Q: An isoleucine sits between two glutamates on one strand of the target, a WYL domain-containing protein from Eubacteriales. How does a nanobody engage that site?

The target sequence is: MVNYFLKASLERNQPITIIYMKDDEITERNIKVFEINNGNVKAFCFLRNQNRIFKIKNILSASFSQNGYKIAK

The starting nanobody is: QVQLQESGGGLVQAGGSLRLSCAASGRTDSTYLYGWFRQAPGTEREFVAAIRVSGGRTYYADSVKGRFTISIDKAKNTVYLQMNSLKPEDTAVYYCAADVSRSYDHSRTYWGQGTQVTVSS

This is the structural model for those sequences.
Amino acid sequence: MVNYFLKASLERNQPITIIYMKDDEITERNIKVFEINNGNVKAFCFLRNQNRIFKIKNILSASFSQNGYKIAK
Amino acid sequence: QVQLQESGGGLVQAGGSLRLSCAASGRTDSTYLYGWFRQAPGTEREFVAAIRVSGGRTYYADSVKGRFTISIDKAKNTVYLQMNSLKPEDTAVYYCAADVSRSYDHSRTYWGQGTQVTVSS
Repeated sequence: MVNYFLKASLERNQPITIIYMKDDEITERNIKVFEINNGNVKAFCFLRNQNRIFKIKNILSASFSQNGYKIAK
Repeated sequence: QVQLQESGGGLVQAGGSLRLSCAASGRTDSTYLYGWFRQAPGTEREFVAAIRVSGGRTYYADSVKGRFTISIDKAKNTVYLQMNSLKPEDTAVYYCAADVSRSYDHSRTYWGQGTQVTVSS
């Protein structure tokens, strides 16, 4: 349930792991969602150490991150 | 730089089981993620499952969770998809995918040629 985890990440300030696909490229990313709007997610991407925008339709799987990712307040 | 060959597809009755294999060759030492996708005629390619090479963490589409299991034999560079409780709607060409270099933003994904799975009622 991708939408559940996106909302949970946003509301609980909690990292999630996504499987993401764009242009036939699959990736695994750990992110913390801070905005959900019009089919888009704005999130901090731990791999790139920067904010990114992900299209919800391209998020193939979402789950809570297993590793302890820390978000500075 | 990575070649993928799927096998194990075929015709099976609903409720049956099938195991797909994906043999990876070439420069596989940078591969961090393997996945299975499927495509039925007239539909978009659908995510089925993925496995992270390091640690073996697995990911599943909701439609297959509890029925399909992805696994990896690292020594053979082979990824498996065990498909149980098959349904006619699982009928598709199944594709293996491999993604390399998680450490760089420039990931590259390689795809296999596909293997047909047909589930009859």

A: Numbering each chain sequentially, that residue is the target's Ile26, flanked by Glu25 and, just past Thr27, Glu28. The binder's Leu33, Phe37 and Asp99 lie against it. Binder Thr109 hydrogen-bonds to Glu25, while binder Arg52 and Tyr59 hold Glu28. All structures and outcomes here are computed rather than measured, with binding predicted from how a model scores the interface. Each variant is compared with the template, the best design so far, from which it is made.

Q: What does R57T/S107Y do?

A: Predicted affinity falls. In CDR2, Arg57 hydrogen-bonds to target Thr17, Ser63 and the Phe64 backbone, whereas threonine bonds only to target Gln66. Tyr107 in CDR3 adds packing against target Thr27 and Leu47, apparently too little to compensate, and binder Leu33 loses some contact.

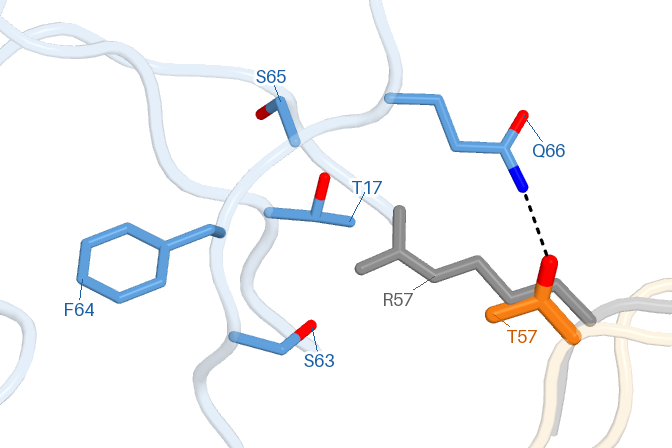
R57T near target Thr17, Ser63, Phe64 and Gln66, with the old side chain gray, the new one orange and target residues blue. In every panel, a dashed line is a polar contact in that particular model; a bond that most other predictions lack is treated as absent in the text.

Q: And Y32F/S107G?

A: The variant is about level by the score, so the template stays. Tyr32 in CDR1 bonds to the backbone of target Glu28, and phenylalanine rests against that residue instead. Binder Ser107 only grazes the target. Neither hydroxyl seems essential.

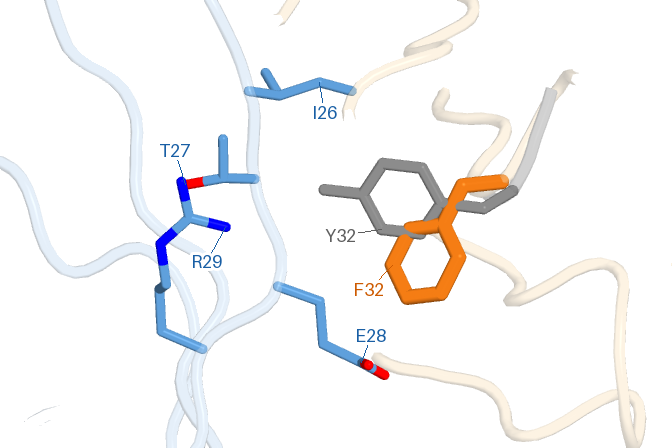
Y32F beside target Ile26, Thr27, Glu28 and Arg29.

Q: How does L33A/R108Y fare?

A: The modelled interface deteriorates sharply. Leu33 in CDR1 spans target Ile19, Ile26, Thr27 and Glu28, while Arg108 in CDR3 merely brushes target Glu25. The variant cannot be placed reliably, so lost leucine packing is a plausible cause but an unproven one.

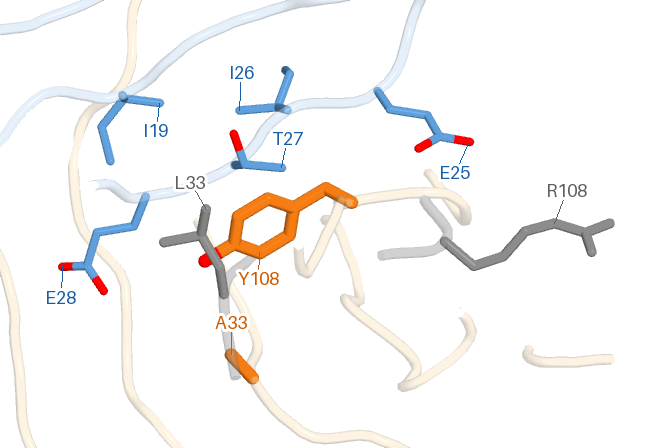
L33A/R108Y with target Ile19 and Glu25 through Glu28.

Q: What about Y32R/R52Y?

A: It is far inferior by the score. No dependable binding arrangement emerges. The mutations remove both Tyr32's hydrogen bond and Arg52's salt bridge to target Glu28. Since phenylalanine is tolerated at binder position 32, the salt bridge looks the greater loss, though the new arginine may also interfere.

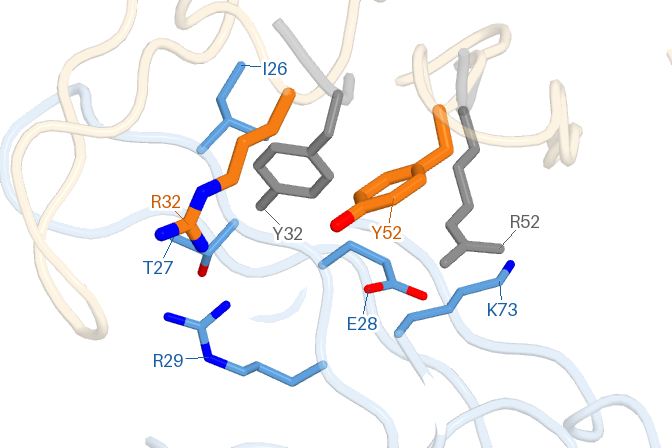
Y32R/R52Y with target Ile26 through Arg29, and Lys73.

Q: What happens with Y32H/R108H?

A: The modelled interaction gets stronger, and this becomes the template. His32 makes no lasting target contact, but His108 hydrogen-bonds to target Glu25, which the arginine hardly reaches. Binder Thr109 also gains packing against target Ile26. The new bond may explain the gain, although the two mutations are not tested separately.

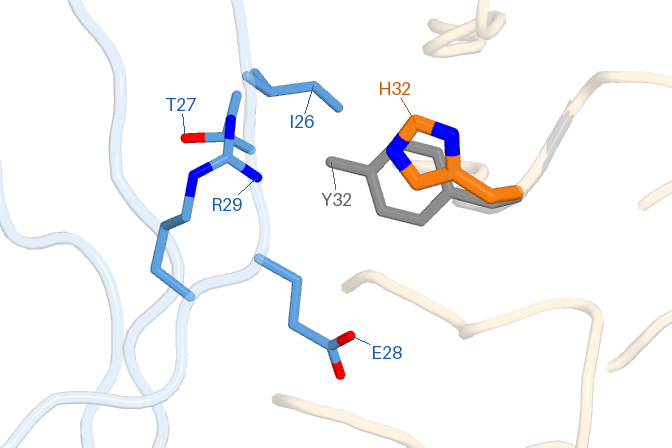
Y32H beside target Ile26, Thr27, Glu28 and Arg29.

Q: Where does D105T/T109S lead?

A: Predicted affinity rises, and both CDR3 mutations carry forward. Ser109 keeps threonine's hydrogen bonds to target Glu25 and the Ile26 backbone, while giving up packing against Ile26. Thr105 drops the contacts that Asp105 makes with target Arg48. These changes do not explain the improvement.

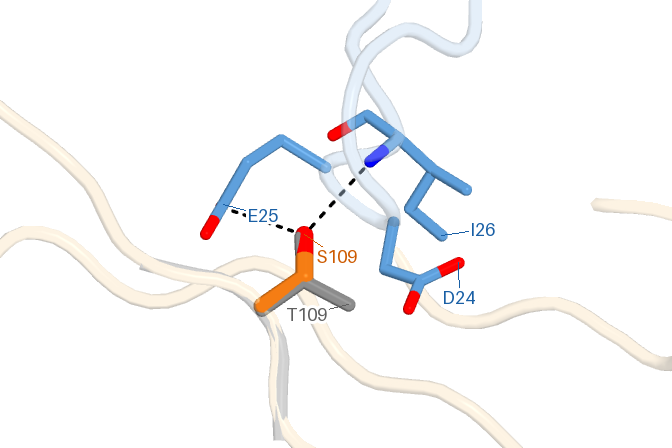
T109S next to target Asp24, Glu25 and Ile26.

Q: What comes of A97G/S109R?

A: The modelled interaction gets much weaker. There is no trustworthy model of this complex. Arginine might seem suited to target Glu25, but it replaces a small, closely bonded serine and may not fit. Binder Ala97 only skims target Ile26, though glycine there could loosen the base of CDR3.

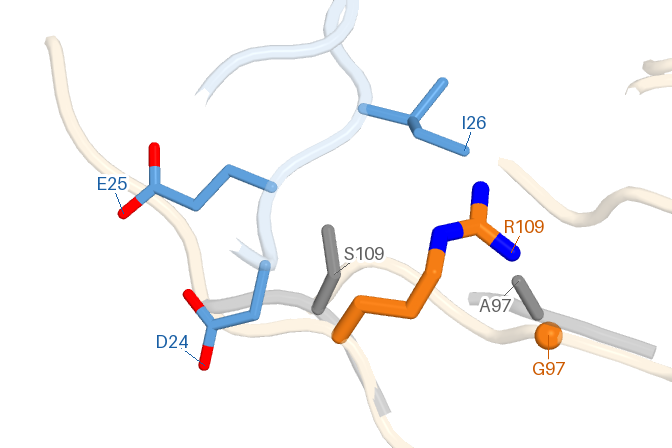
A97G/S109R with target Asp24, Glu25 and Ile26.

Q: And R57T/Y59L?

A: Predicted affinity falls steeply. In the template, Tyr59 lies across target Thr17, Ile19 and Glu28 and hydrogen-bonds to that glutamate. Leucine has neither ring nor hydroxyl, and Arg57's bonding group goes too. The variant's placement is uncertain, but CDR2 probably loses much of its hold.

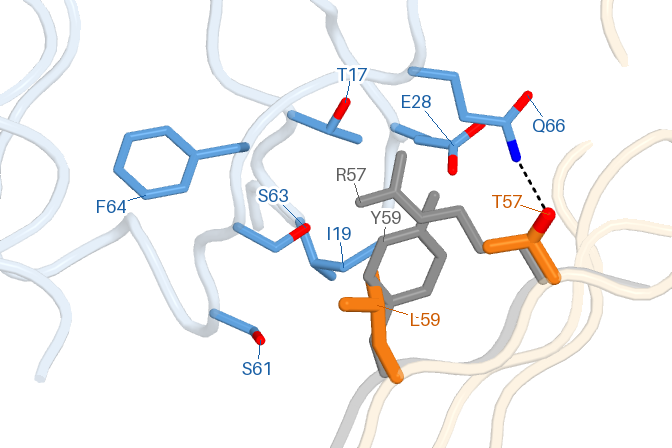
R57T/Y59L with target Thr17, Ile19, Glu28, Ser63 and Phe64.

Q: How does G35R/S107T compare?

A: By the score it is greatly inferior. Binder Gly35 and Ser107 scarcely meet target Ile26 and Glu25, respectively, and the variant has no reliable docked position, so contacts say little. A long, charged side chain at position 35 may crowd the hydrophobic patch.

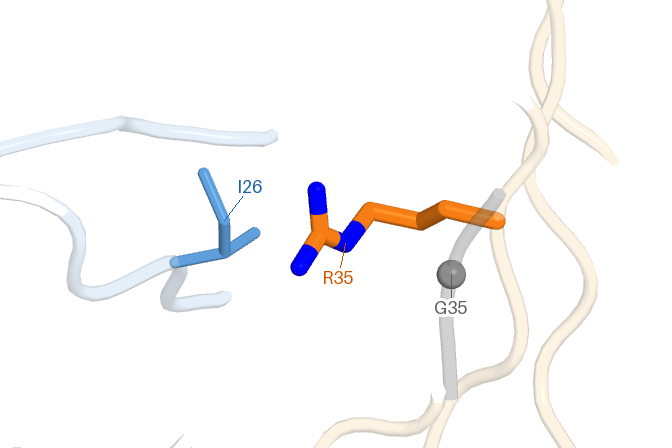
G35R beside target Ile26.

Q: What does D99K/S107H give?

A: The modelled interface deteriorates markedly. Asp99 in CDR3 sits near the like-charged target Glu25, and lysine turns that into a salt bridge while still touching target Ile26. His107 makes no steady contact. The contacts do not account for the loss, which shows that an added charge pair guarantees nothing.

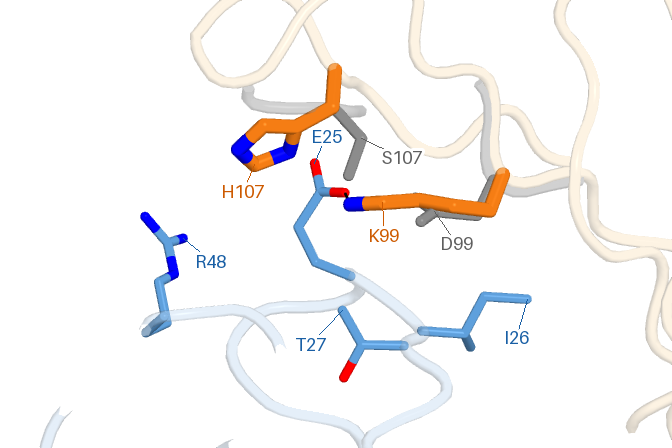
D99K/S107H with target Glu25, Ile26, Thr27 and Arg48.

Q: What about R57Y/D99F?

A: Predicted affinity falls a long way. Tyr57 still touches target Gln66 but makes none of arginine's hydrogen bonds. Phe99 lies against target Ile26, yet the binder shifts and its Leu33 comes away from target Ile19, Thr27 and Glu28. Either aromatic ring could contribute to that displacement.

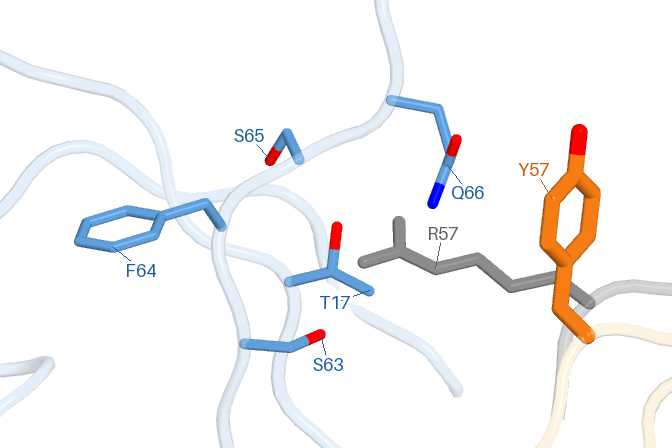
R57Y near target Thr17, Ser63, Phe64 and Gln66.

Q: How does A97E/S109A turn out?

A: It is much inferior by the score. Ala109 touches target Glu25 but lacks serine's bonds to it and to the Ile26 backbone. Binder His108 loses its bond too, although Asp99 gains one to that backbone. Glu97 puts a charge against the hydrophobic Ile26, so both mutations may be costly.

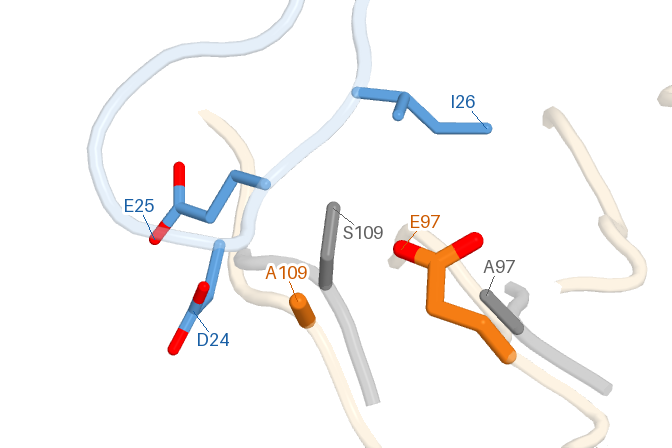
A97E/S109A with target Asp24, Glu25 and Ile26.

Q: And G35L/A50Y?

A: The modelled interaction gets far weaker. Both larger residues add contacts: Leu35 meets target Ile26, and Tyr50 in CDR2 meets target Ile19 and bonds to Ser61. However, binder Leu33 loses target Ile26, Thr27 and Glu28, suggesting that the added bulk displaces existing packing.

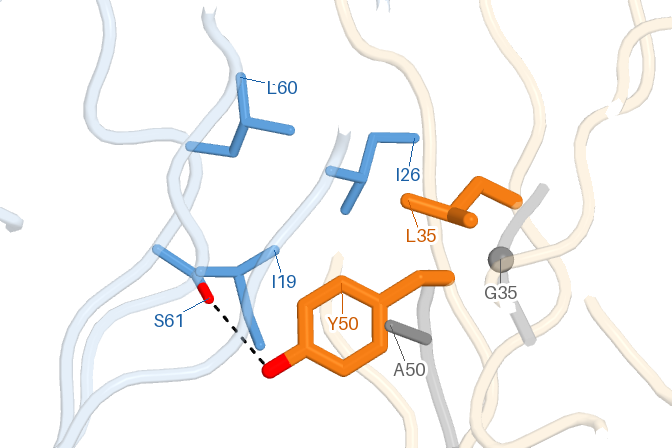
G35L/A50Y with target Ile19, Ile26, Leu60 and Ser61.

Q: What is the effect of R57S/S109D?

A: There is a large fall in predicted affinity. The complex cannot be modelled with confidence. Ser57 is probably too short to reproduce arginine's bonds, while Asp109 would bring a negative charge up to target Glu25 and remove a hydroxyl donor.

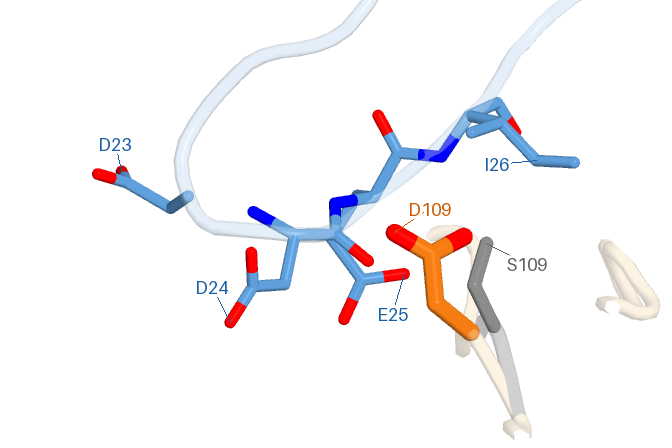
S109D, with the variant overlaid on the template's pose, near target Asp23 through Ile26.

Q: How about L33F/R52L?

A: The modelled interface deteriorates severely. Phe33 keeps contact with target Ile26, Thr27 and Glu28 but misses Ile19. Leu52 still touches Glu28 but cannot form arginine's salt bridge, or its hydrogen bond to target Gln66. Binder Arg57 also loses its bond to target Thr17. Shape and charge may both matter.

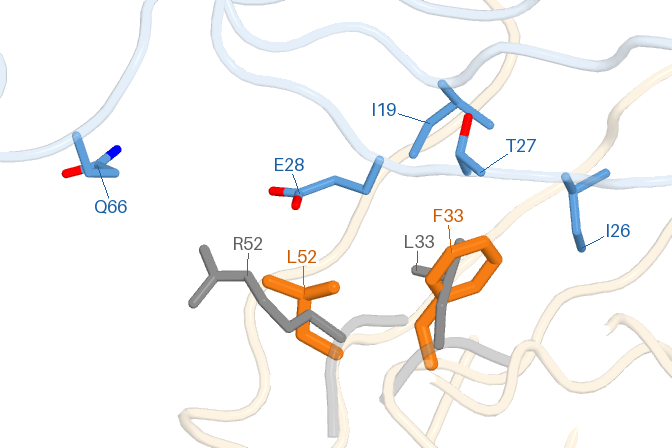
L33F/R52L with target Ile19, Ile26, Thr27, Glu28 and Gln66.

Q: What does R52K/Y59I do?

A: This variant is far inferior by the score. Lysine preserves the charge but not arginine's broad hydrogen-bonding group, and isoleucine cannot replace tyrosine's bond to target Glu28. Altering both partners of that glutamate may be the problem, though no credible binding geometry is available to check.

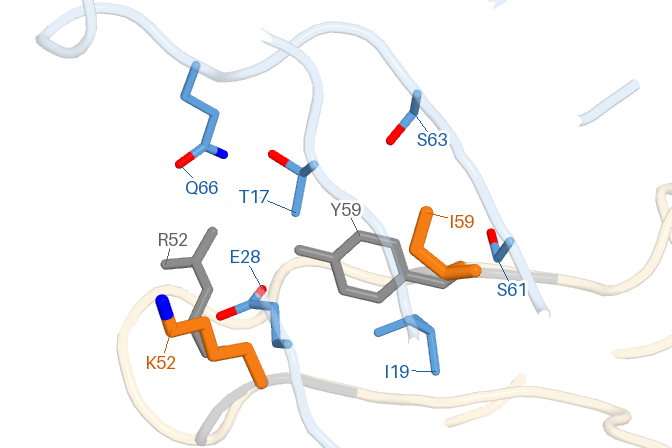
R52K/Y59I, overlaid on the template's pose, near target Thr17, Ile19, Glu28 and Gln66.

Q: And D99T/V100A?

A: The modelled interface improves, making this the template. Thr99 hydrogen-bonds to the backbone of target Ile26 and removes the like charge beside Glu25. Binder position 100 has no steady target contact before or after. A small, neutral, polar residue at 99 therefore seems the likelier explanation, but an effect of Ala100 on the loop is possible.

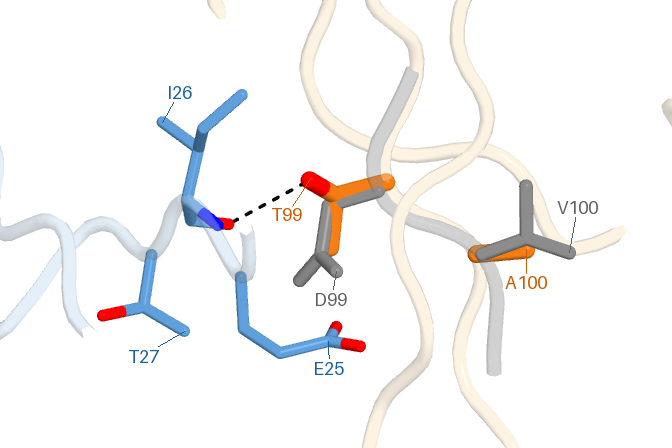
D99T/V100A with target Glu25, Ile26 and Thr27.

Q: Which design is best overall?

A: The one carrying Y32H/D99T/V100A/D105T/R108H/T109S. It is far superior to the start by the score, and its interface is predicted with confidence.

Its sequence is: QVQLQESGGGLVQAGGSLRLSCAASGRTDSTHLYGWFRQAPGTEREFVAAIRVSGGRTYYADSVKGRFTISIDKAKNTVYLQMNSLKPEDTAVYYCAATASRSYTHSHSYWGQGTQVTVSS

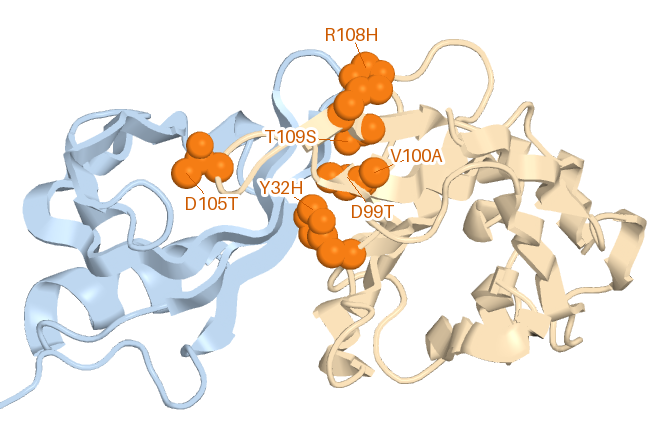
The whole final complex, with the target pale blue, the binder pale orange and side chains that differ from the start as orange spheres.

Q: So what does this target want from a binder?

A: The predictions favor a hydrophobic center with polar contacts on either side. Binder Leu33 covers target Ile19 and Ile26. The framework's Phe37, Phe47 and Trp111 extend that packing, and its Arg45 pairs with target Asp24, though no variant tests those four.

In CDR2, they favor Arg52 and Tyr59 around target Glu28, and Arg57 reaching target Thr17, Ser63 and the Phe64 backbone. In CDR3, they favor small hydroxyl residues at 99 and 109 for the target's Ile26 backbone, with His108 and Ser109 bonding to target Glu25. Binder position 32 accepts phenylalanine or histidine.

Because the mutations come in pairs, individual warnings are inferences. Still, the predictions disfavor bulk at binder positions 35 and 50, charge at 97 or 109, loss of the hydroxyl at 109, large side chains at 99, and replacing Leu33, Arg52, Arg57 or Tyr59.